# A nanobody against an Aquabacterium DUF3297 domain-containing protein

Target, the DUF3297 domain-containing protein: MSDNHAERPALPDHLAVDPRSPHHDRTVLAHDIGIRFNDKERHDVEEYCISEGWVKVAAGKTVDRKGRPLLIKLKGKVEVFYR

Starting nanobody, numbered sequentially along its chain: QVQLVESGGGPVEAGGSLRLSCAASGRTSDILVMAWFRQAPGKEREFLSVLYWASGGTSIADSVKGRFTMSRDPAKITVYLQMNGLKPEDTAVYYCAAIINGLGFRPSDESKYDDWGQGTQVTVSS

In silico complex, binder last:
Amino acid sequence: MSDNHAERPALPDHLAVDPRSPHHDRTVLAHDIGIRFNDKERHDVEEYCISEGWVKVAAGKTVDRKGRPLLIKLKGKVEVFYR
Amino acid sequence: QVQLVESGGGPVEAGGSLRLSCAASGRTSDILVMAWFRQAPGKEREFLSVLYWASGGTSIADSVKGRFTMSRDPAKITVYLQMNGLKPEDTAVYYCAAIINGLGFRPSDESKYDDWGQGTQVTVSS
């Protein structure tokens, strides 16, 4: 059996759930990823950028006319990790 | 869109075992995770187990840890739930579900699952 750590890609600086984003990467997204924002773990993140210091989170259940969630950008300290 | 079909349910005596299967079809390259849930009559749907497709790693809910295990056959794009030591309180409809879009989610949050199977009935007699 291979070690789980041996096959995990490096976590990118910028990652997005939206498949139309140039920062979308299913080889990363199919892992168990944790995200802390300002030292508190969040589970509502749709996109992050570590170097620029922000996350985008869903604005409740609100969607645009194409059914995509409306996102709010929050500026702060971002940490990402594999569980 | 991914289609999910559960099978392997049915009647079983207390103390017995069953193995459930969930076969995925359609846009299966989009799958991030697959999971098992169940819903007993008059109760809310309960998370049981998740499998992360990139690593094959699994997590099992505490309520069934030691009795249930999750596995996969990646060639068939199929996940399994091995259920041992079955009890009457395990009687429920068992659902397979998949996340196609997500990041940093709680696997127990059923609102994050994009595609669901129609379920398979498990009935444990005392």

Every structure and binding effect described here was computed, not measured.

## Around the target's helix

The first design put aspartate in place of the binder's Ser29 and proline in place of Ala54, and was far inferior by the score. No reliable pose emerged. Ala54, in CDR2, had shared a backbone hydrogen bond with the target's Ala30, which proline, rigid and lacking an amide hydrogen, may have disrupted.

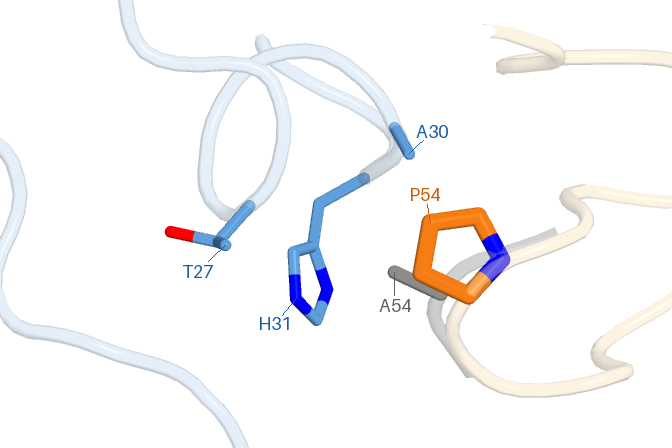
Proline in place of Ala54, overlaid on the earlier pose, with the old side chain gray, the new one orange and target Thr27, Ala30 and His31 blue. Throughout, dashed lines are the polar contacts of just the one model drawn; only those that persist from model to model count as bonds in the text.

With glycine in place of binder Tyr52 and serine in place of Gly104, the modelled interface deteriorated badly, leaving no dependable placement. Tyr52 had lain against target His31 and hydrogen-bonded to Asp32, which glycine's missing side chain ruled out. Gly104's backbone had bonded to target His43.

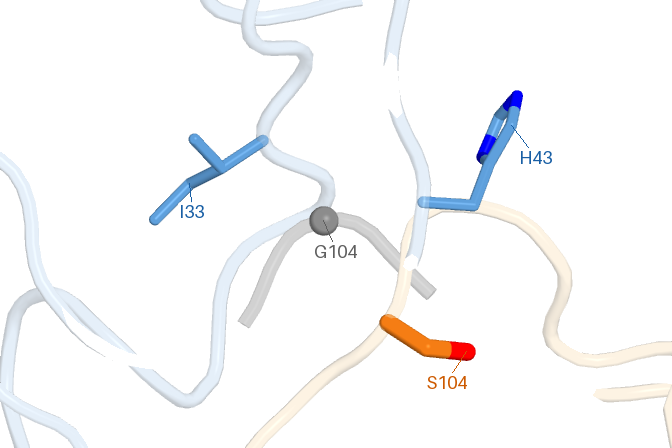
Serine in place of Gly104, overlaid on the earlier pose near target Ile33 and His43.

Tryptophan in place of binder Leu32, with aspartate in place of Ile100, was predicted to be very harmful. The pose became uncertain. Leu32 had rested on target Leu29 and Ala30, perhaps leaving little room for tryptophan, while Ile100 had bonded through its backbone to target Arg26.

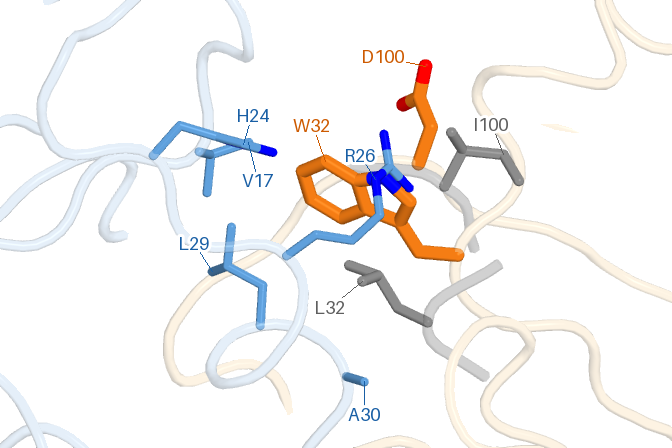
The swaps at binder positions 32 and 100, with target Arg26, Leu29 and Ala30.

Isoleucine in place of binder Leu32 and arginine in place of Ala54 gave a much inferior score. Isoleucine only grazed target Leu29 and Ala30. Arginine hydrogen-bonded to target Thr27, but lost the backbone bond to Ala30 and brought positive charge near Arg26, probably a repulsion. Binder Asp30 also lost its backbone bond to Arg26.

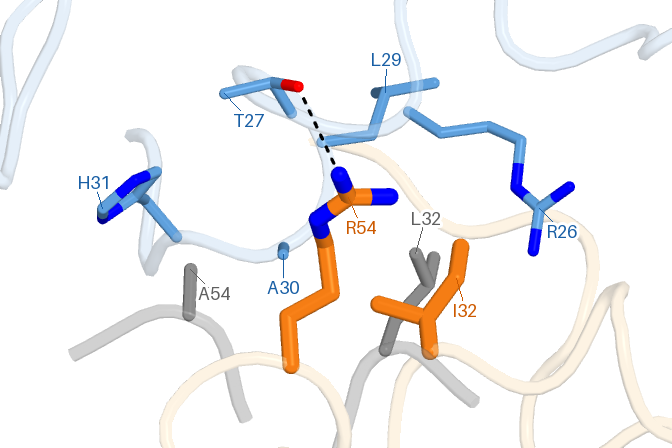
Arginine at binder position 54 and isoleucine at 32, with target Arg26, Thr27, Leu29 and Ala30.

## CDR2 and its neighbouring loops

Next came asparagine in place of binder Tyr52 and alanine in place of Gly102, and the modelled interface deteriorated sharply. The nanobody could not be placed with confidence. Asparagine could hydrogen-bond in principle, but lacked the ring that had covered target His31 and Asp32.

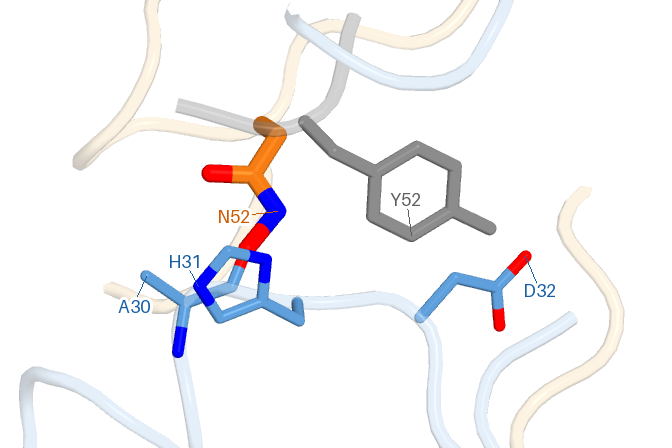
Asparagine in place of Tyr52, by target Ala30, His31 and Asp32.

Leucine in place of binder Tyr52, with arginine in place of Trp53, was far inferior by the score. Again no pose was trustworthy. Two aromatic rings went at once, though Trp53 had only brushed target Ala30, so neither loss could be singled out.

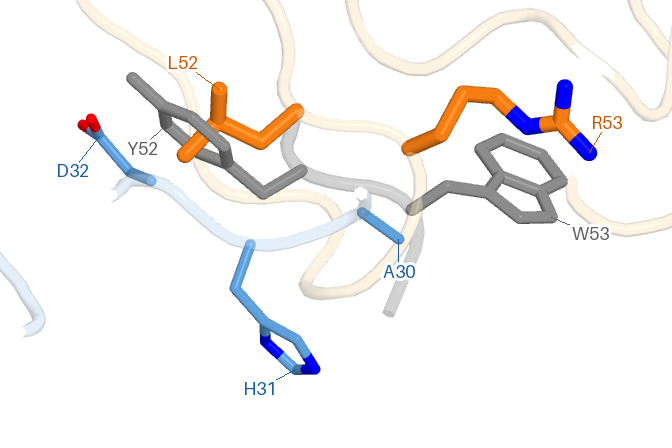
The swaps at binder positions 52 and 53, facing target Ala30, His31 and Asp32.

Tryptophan in place of binder Tyr52 and asparagine in place of Arg106 were predicted to be harmful, though less severely. The larger ring covered target Ala30, His31 and Asp32 without the hydrogen bond, and asparagine still met target His43. Binder Asp30 lost its close fit against Arg26. An aromatic ring apparently helped preserve the pose.

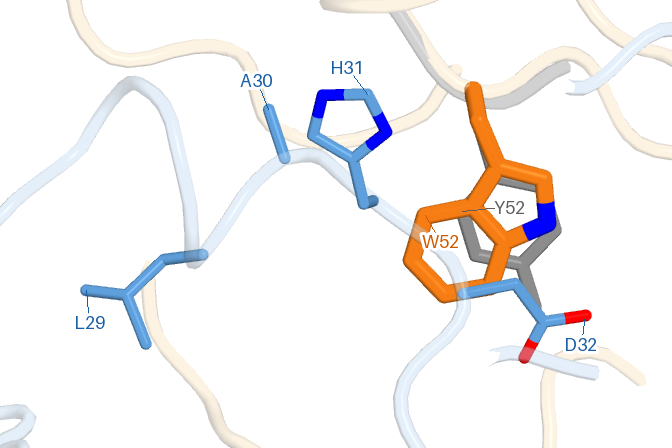
Tryptophan in place of Tyr52, with target Ala30, His31 and Asp32.

The modelled interface deteriorated greatly with glutamine in place of binder Asp30 and phenylalanine in place of Leu32. No credible pose remained. Neutral glutamine could not reproduce the salt bridge to target Arg26, and phenylalanine may have been too bulky against the helix.

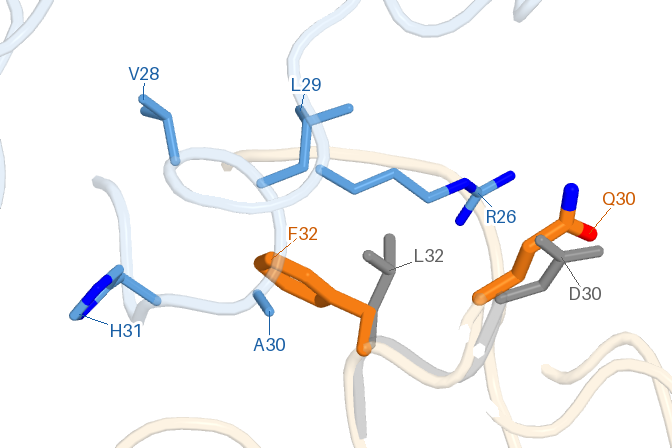
The swaps at binder positions 30 and 32, overlaid on the earlier pose by target Arg26, Leu29 and Ala30.

Leucine in place of binder Ser29, with glycine in place of Ala54, was superior by the score, and this design became the incumbent. Leucine, like serine, only skimmed target Arg26. Glycine gave up alanine's side-chain contacts but kept the backbone bond to target Ala30. The contacts did not explain the gain, although glycine may have eased a tight turn.

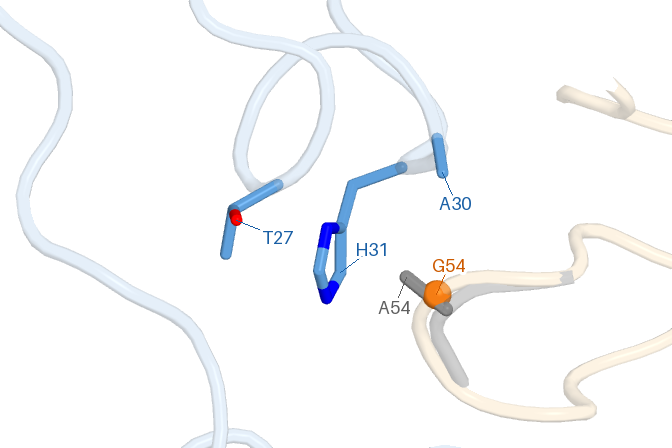
Glycine in place of Ala54, near target Thr27, Ala30 and His31.

## CDR3 and the hydrophobic patch

On that incumbent, arginine in place of both Tyr52 and Gly102 was predicted to be very harmful. Arg52 formed a salt bridge with target Asp32 but left His31, and Arg102 made only glancing contacts. The pose shifted: binder Gly104 gained a backbone bond to target Ile33, while Gly54 lost its own to Ala30.

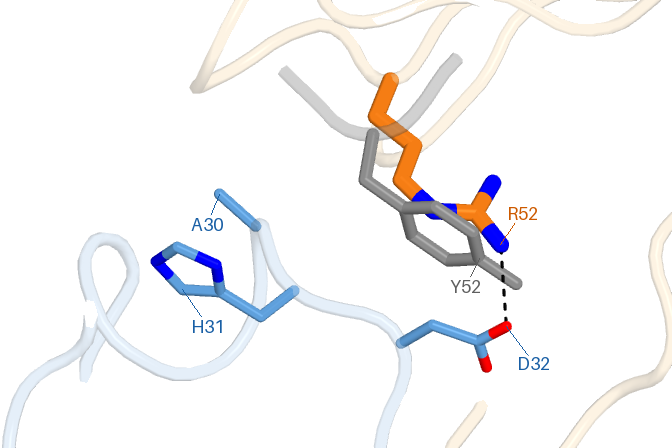
Arginine in place of Tyr52, with target Ala30, His31 and Asp32.

A design with histidine in place of binder Tyr52 and isoleucine in place of Leu103 was inferior by the score. Histidine kept contact with target Asp32 but lost His31 and the hydrogen bond. Leu103 had nestled among target Val17, Leu29, Ile33, Ile35, Val45 and Tyr48. Isoleucine reached Leu15 but lost Val45 and Tyr48, suggesting that shape mattered in this hydrophobic patch.

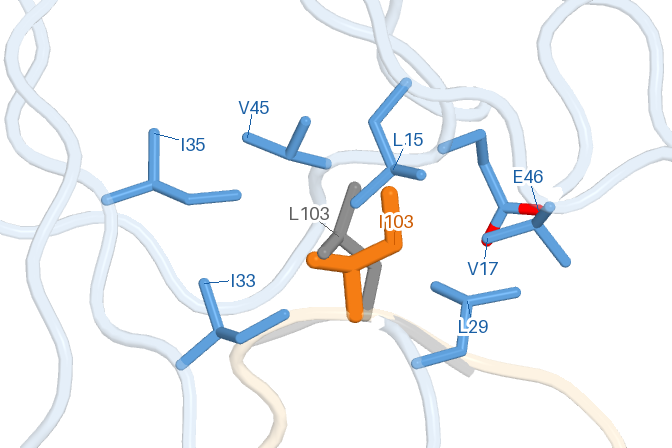
Isoleucine in place of Leu103, among target Leu15, Val17, Leu29, Ile33, Ile35 and Val45.

Methionine in place of binder Leu32 and leucine in place of Gly104 made the modelled interface deteriorate steeply. Methionine kept the helix contacts and added target Arg26. In a shifted pose, however, Leu104 occupied the patch and Leu103 lost target Val17, Ile33 and Ile35. The two leucines seemed to compete for one site.

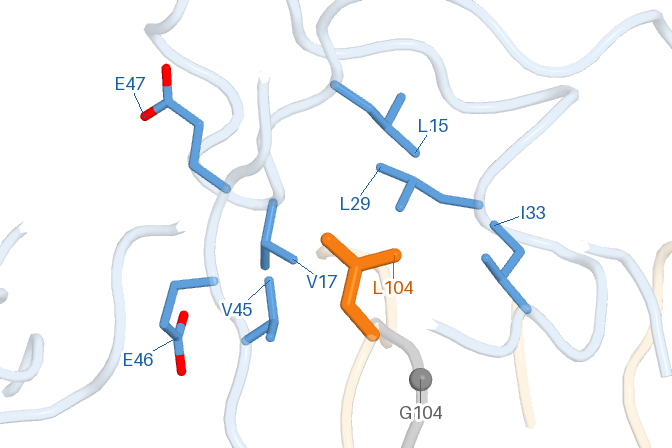
Leucine in place of Gly104, with target Val17, Leu29, Ile33, Val45 and Glu46.

Phenylalanine in place of binder Leu29, with arginine in place of Tyr52, scored as far inferior. No convincing pose was found. The leucine had hardly touched the target, so losing the ring against target His31 and Asp32 was a plausible, unproven cause.

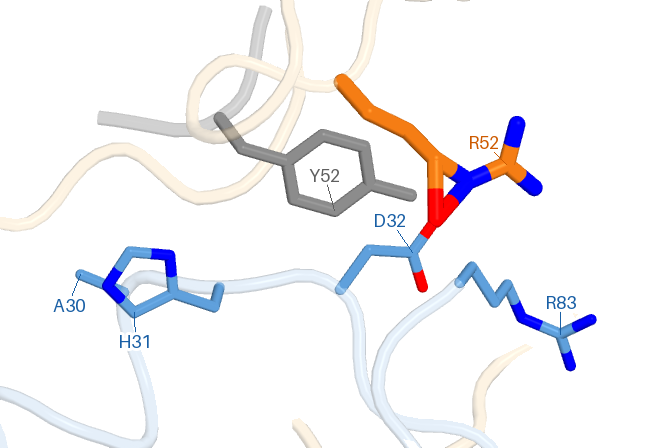
Arginine in place of Tyr52, with target His31, Asp32 and Arg83.

Serine in place of binder Gly102 and histidine in place of Leu103 were predicted to do great harm. Serine merely brushed target Val17, and histidine, probably too polar, abandoned most of the patch. As the nanobody shifted, its Tyr52 and Gly104 lost their hydrogen bonds to target Asp32 and His43.

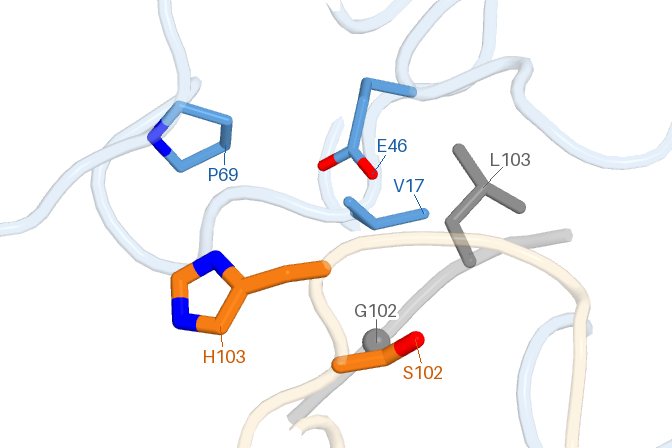
The swaps at binder positions 102 and 103, with the old binder overlaid on the new pose by target Val17, Glu46 and Pro69.

With aspartate in place of binder Gly102 and asparagine in place of Phe105, the modelled interface deteriorated heavily. Asn105 gained a backbone bond to target His43, which phenylalanine had only grazed, but Asp102 sat near the like-charged target Glu46. The pose moved, costing Leu103 its contacts with target Ile33 and Ile35, and Tyr52 its hydrogen bond.

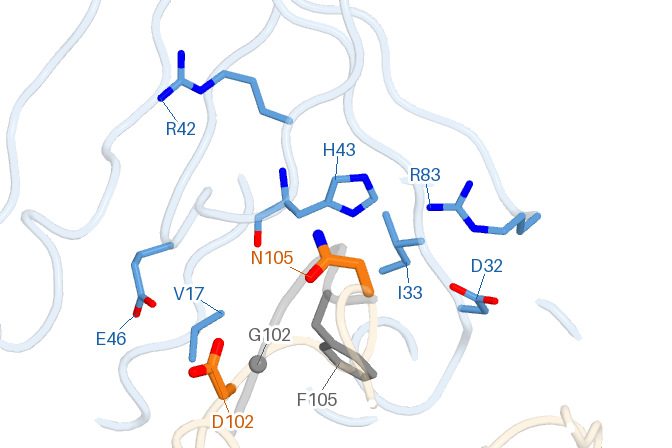
The swaps at binder positions 102 and 105, with target Val17, His43 and Glu46.

## The rim and the core

Phenylalanine in place of binder Tyr52, with aspartate in place of Ser55, was predicted to be helpful, and both swaps passed into the new incumbent. Phenylalanine covered target Ala30, His31 and Asp32, so tyrosine's hydrogen bond was evidently dispensable here. Where serine had made only faint contact, aspartate leaned on His31 and formed a salt bridge with target Arg8. Neither swap was tested alone.

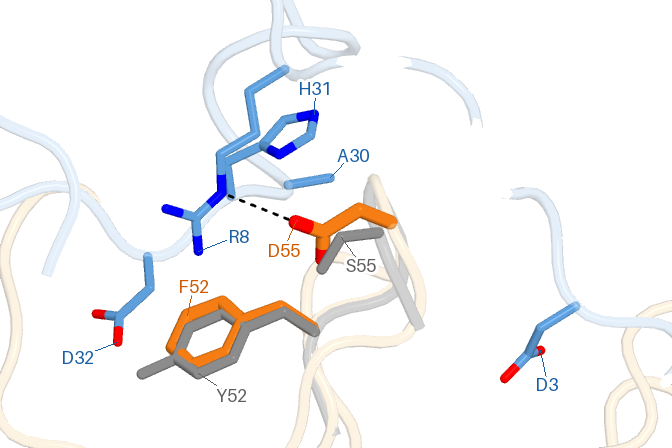
The swaps at binder positions 52 and 55, with target Arg8, Ala30, His31 and Asp32.

Phenylalanine in place of binder Leu103 and glutamate in place of Gly104 were far inferior to that incumbent by the score. The pose could not be trusted. The ring may have overfilled leucine's patch, and glutamate put a charged side chain where the backbone had bonded to target His43.

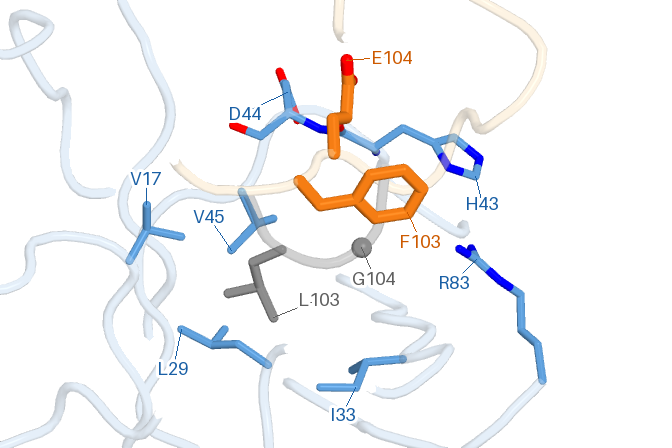
The swaps at binder positions 103 and 104, overlaid on the earlier pose near target Val17, Ile33, His43 and Val45.

## The whole interface

The best design, with a confidently predicted interface, differed from the start by carrying Leu29, Phe52, Gly54 and Asp55.

Its sequence: QVQLVESGGGPVEAGGSLRLSCAASGRTLDILVMAWFRQAPGKEREFLSVLFWGDGGTSIADSVKGRFTMSRDPAKITVYLQMNGLKPEDTAVYYCAAIINGLGFRPSDESKYDDWGQGTQVTVSS

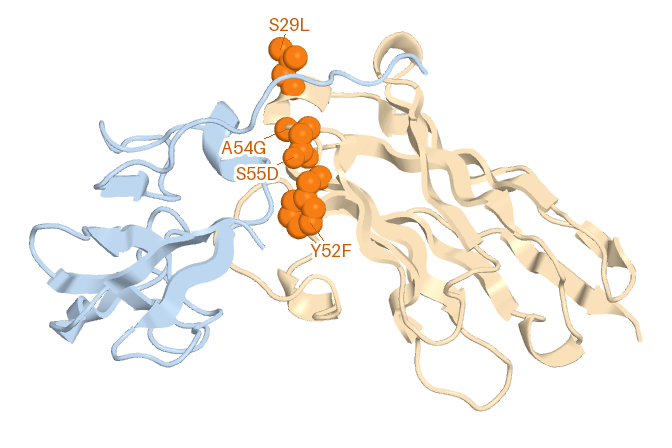
The final complex, with the target pale blue, the binder pale orange and the changed side chains as orange spheres.

Because swaps came in pairs, each preference remained an inference. In CDR3, the predictions favored leucine at binder position 103 to fill the target's hydrophobic patch, flanked by glycines at 102 and 104, with the latter's backbone bonded to target His43.

In CDR2, they favored a six-membered aromatic ring at 52 over target His31 and Asp32, glycine at 54 bonded to Ala30, and aspartate at 55 facing Arg8. Along the helix, they favored keeping binder Asp30 and Ile100, whose backbones bonded to target Arg26, and binder Leu32 against target Leu29 and Ala30. Binder Arg72, in the framework, added a salt bridge to target Asp3.

The predictions disfavored small or nonaromatic residues at binder position 52, proline or arginine at 54, bulky rings at 32, side chains added on either side of Leu103, and like charges near target Arg26 or Glu46. New contacts did not compensate when CDR3 slipped from its place on the patch.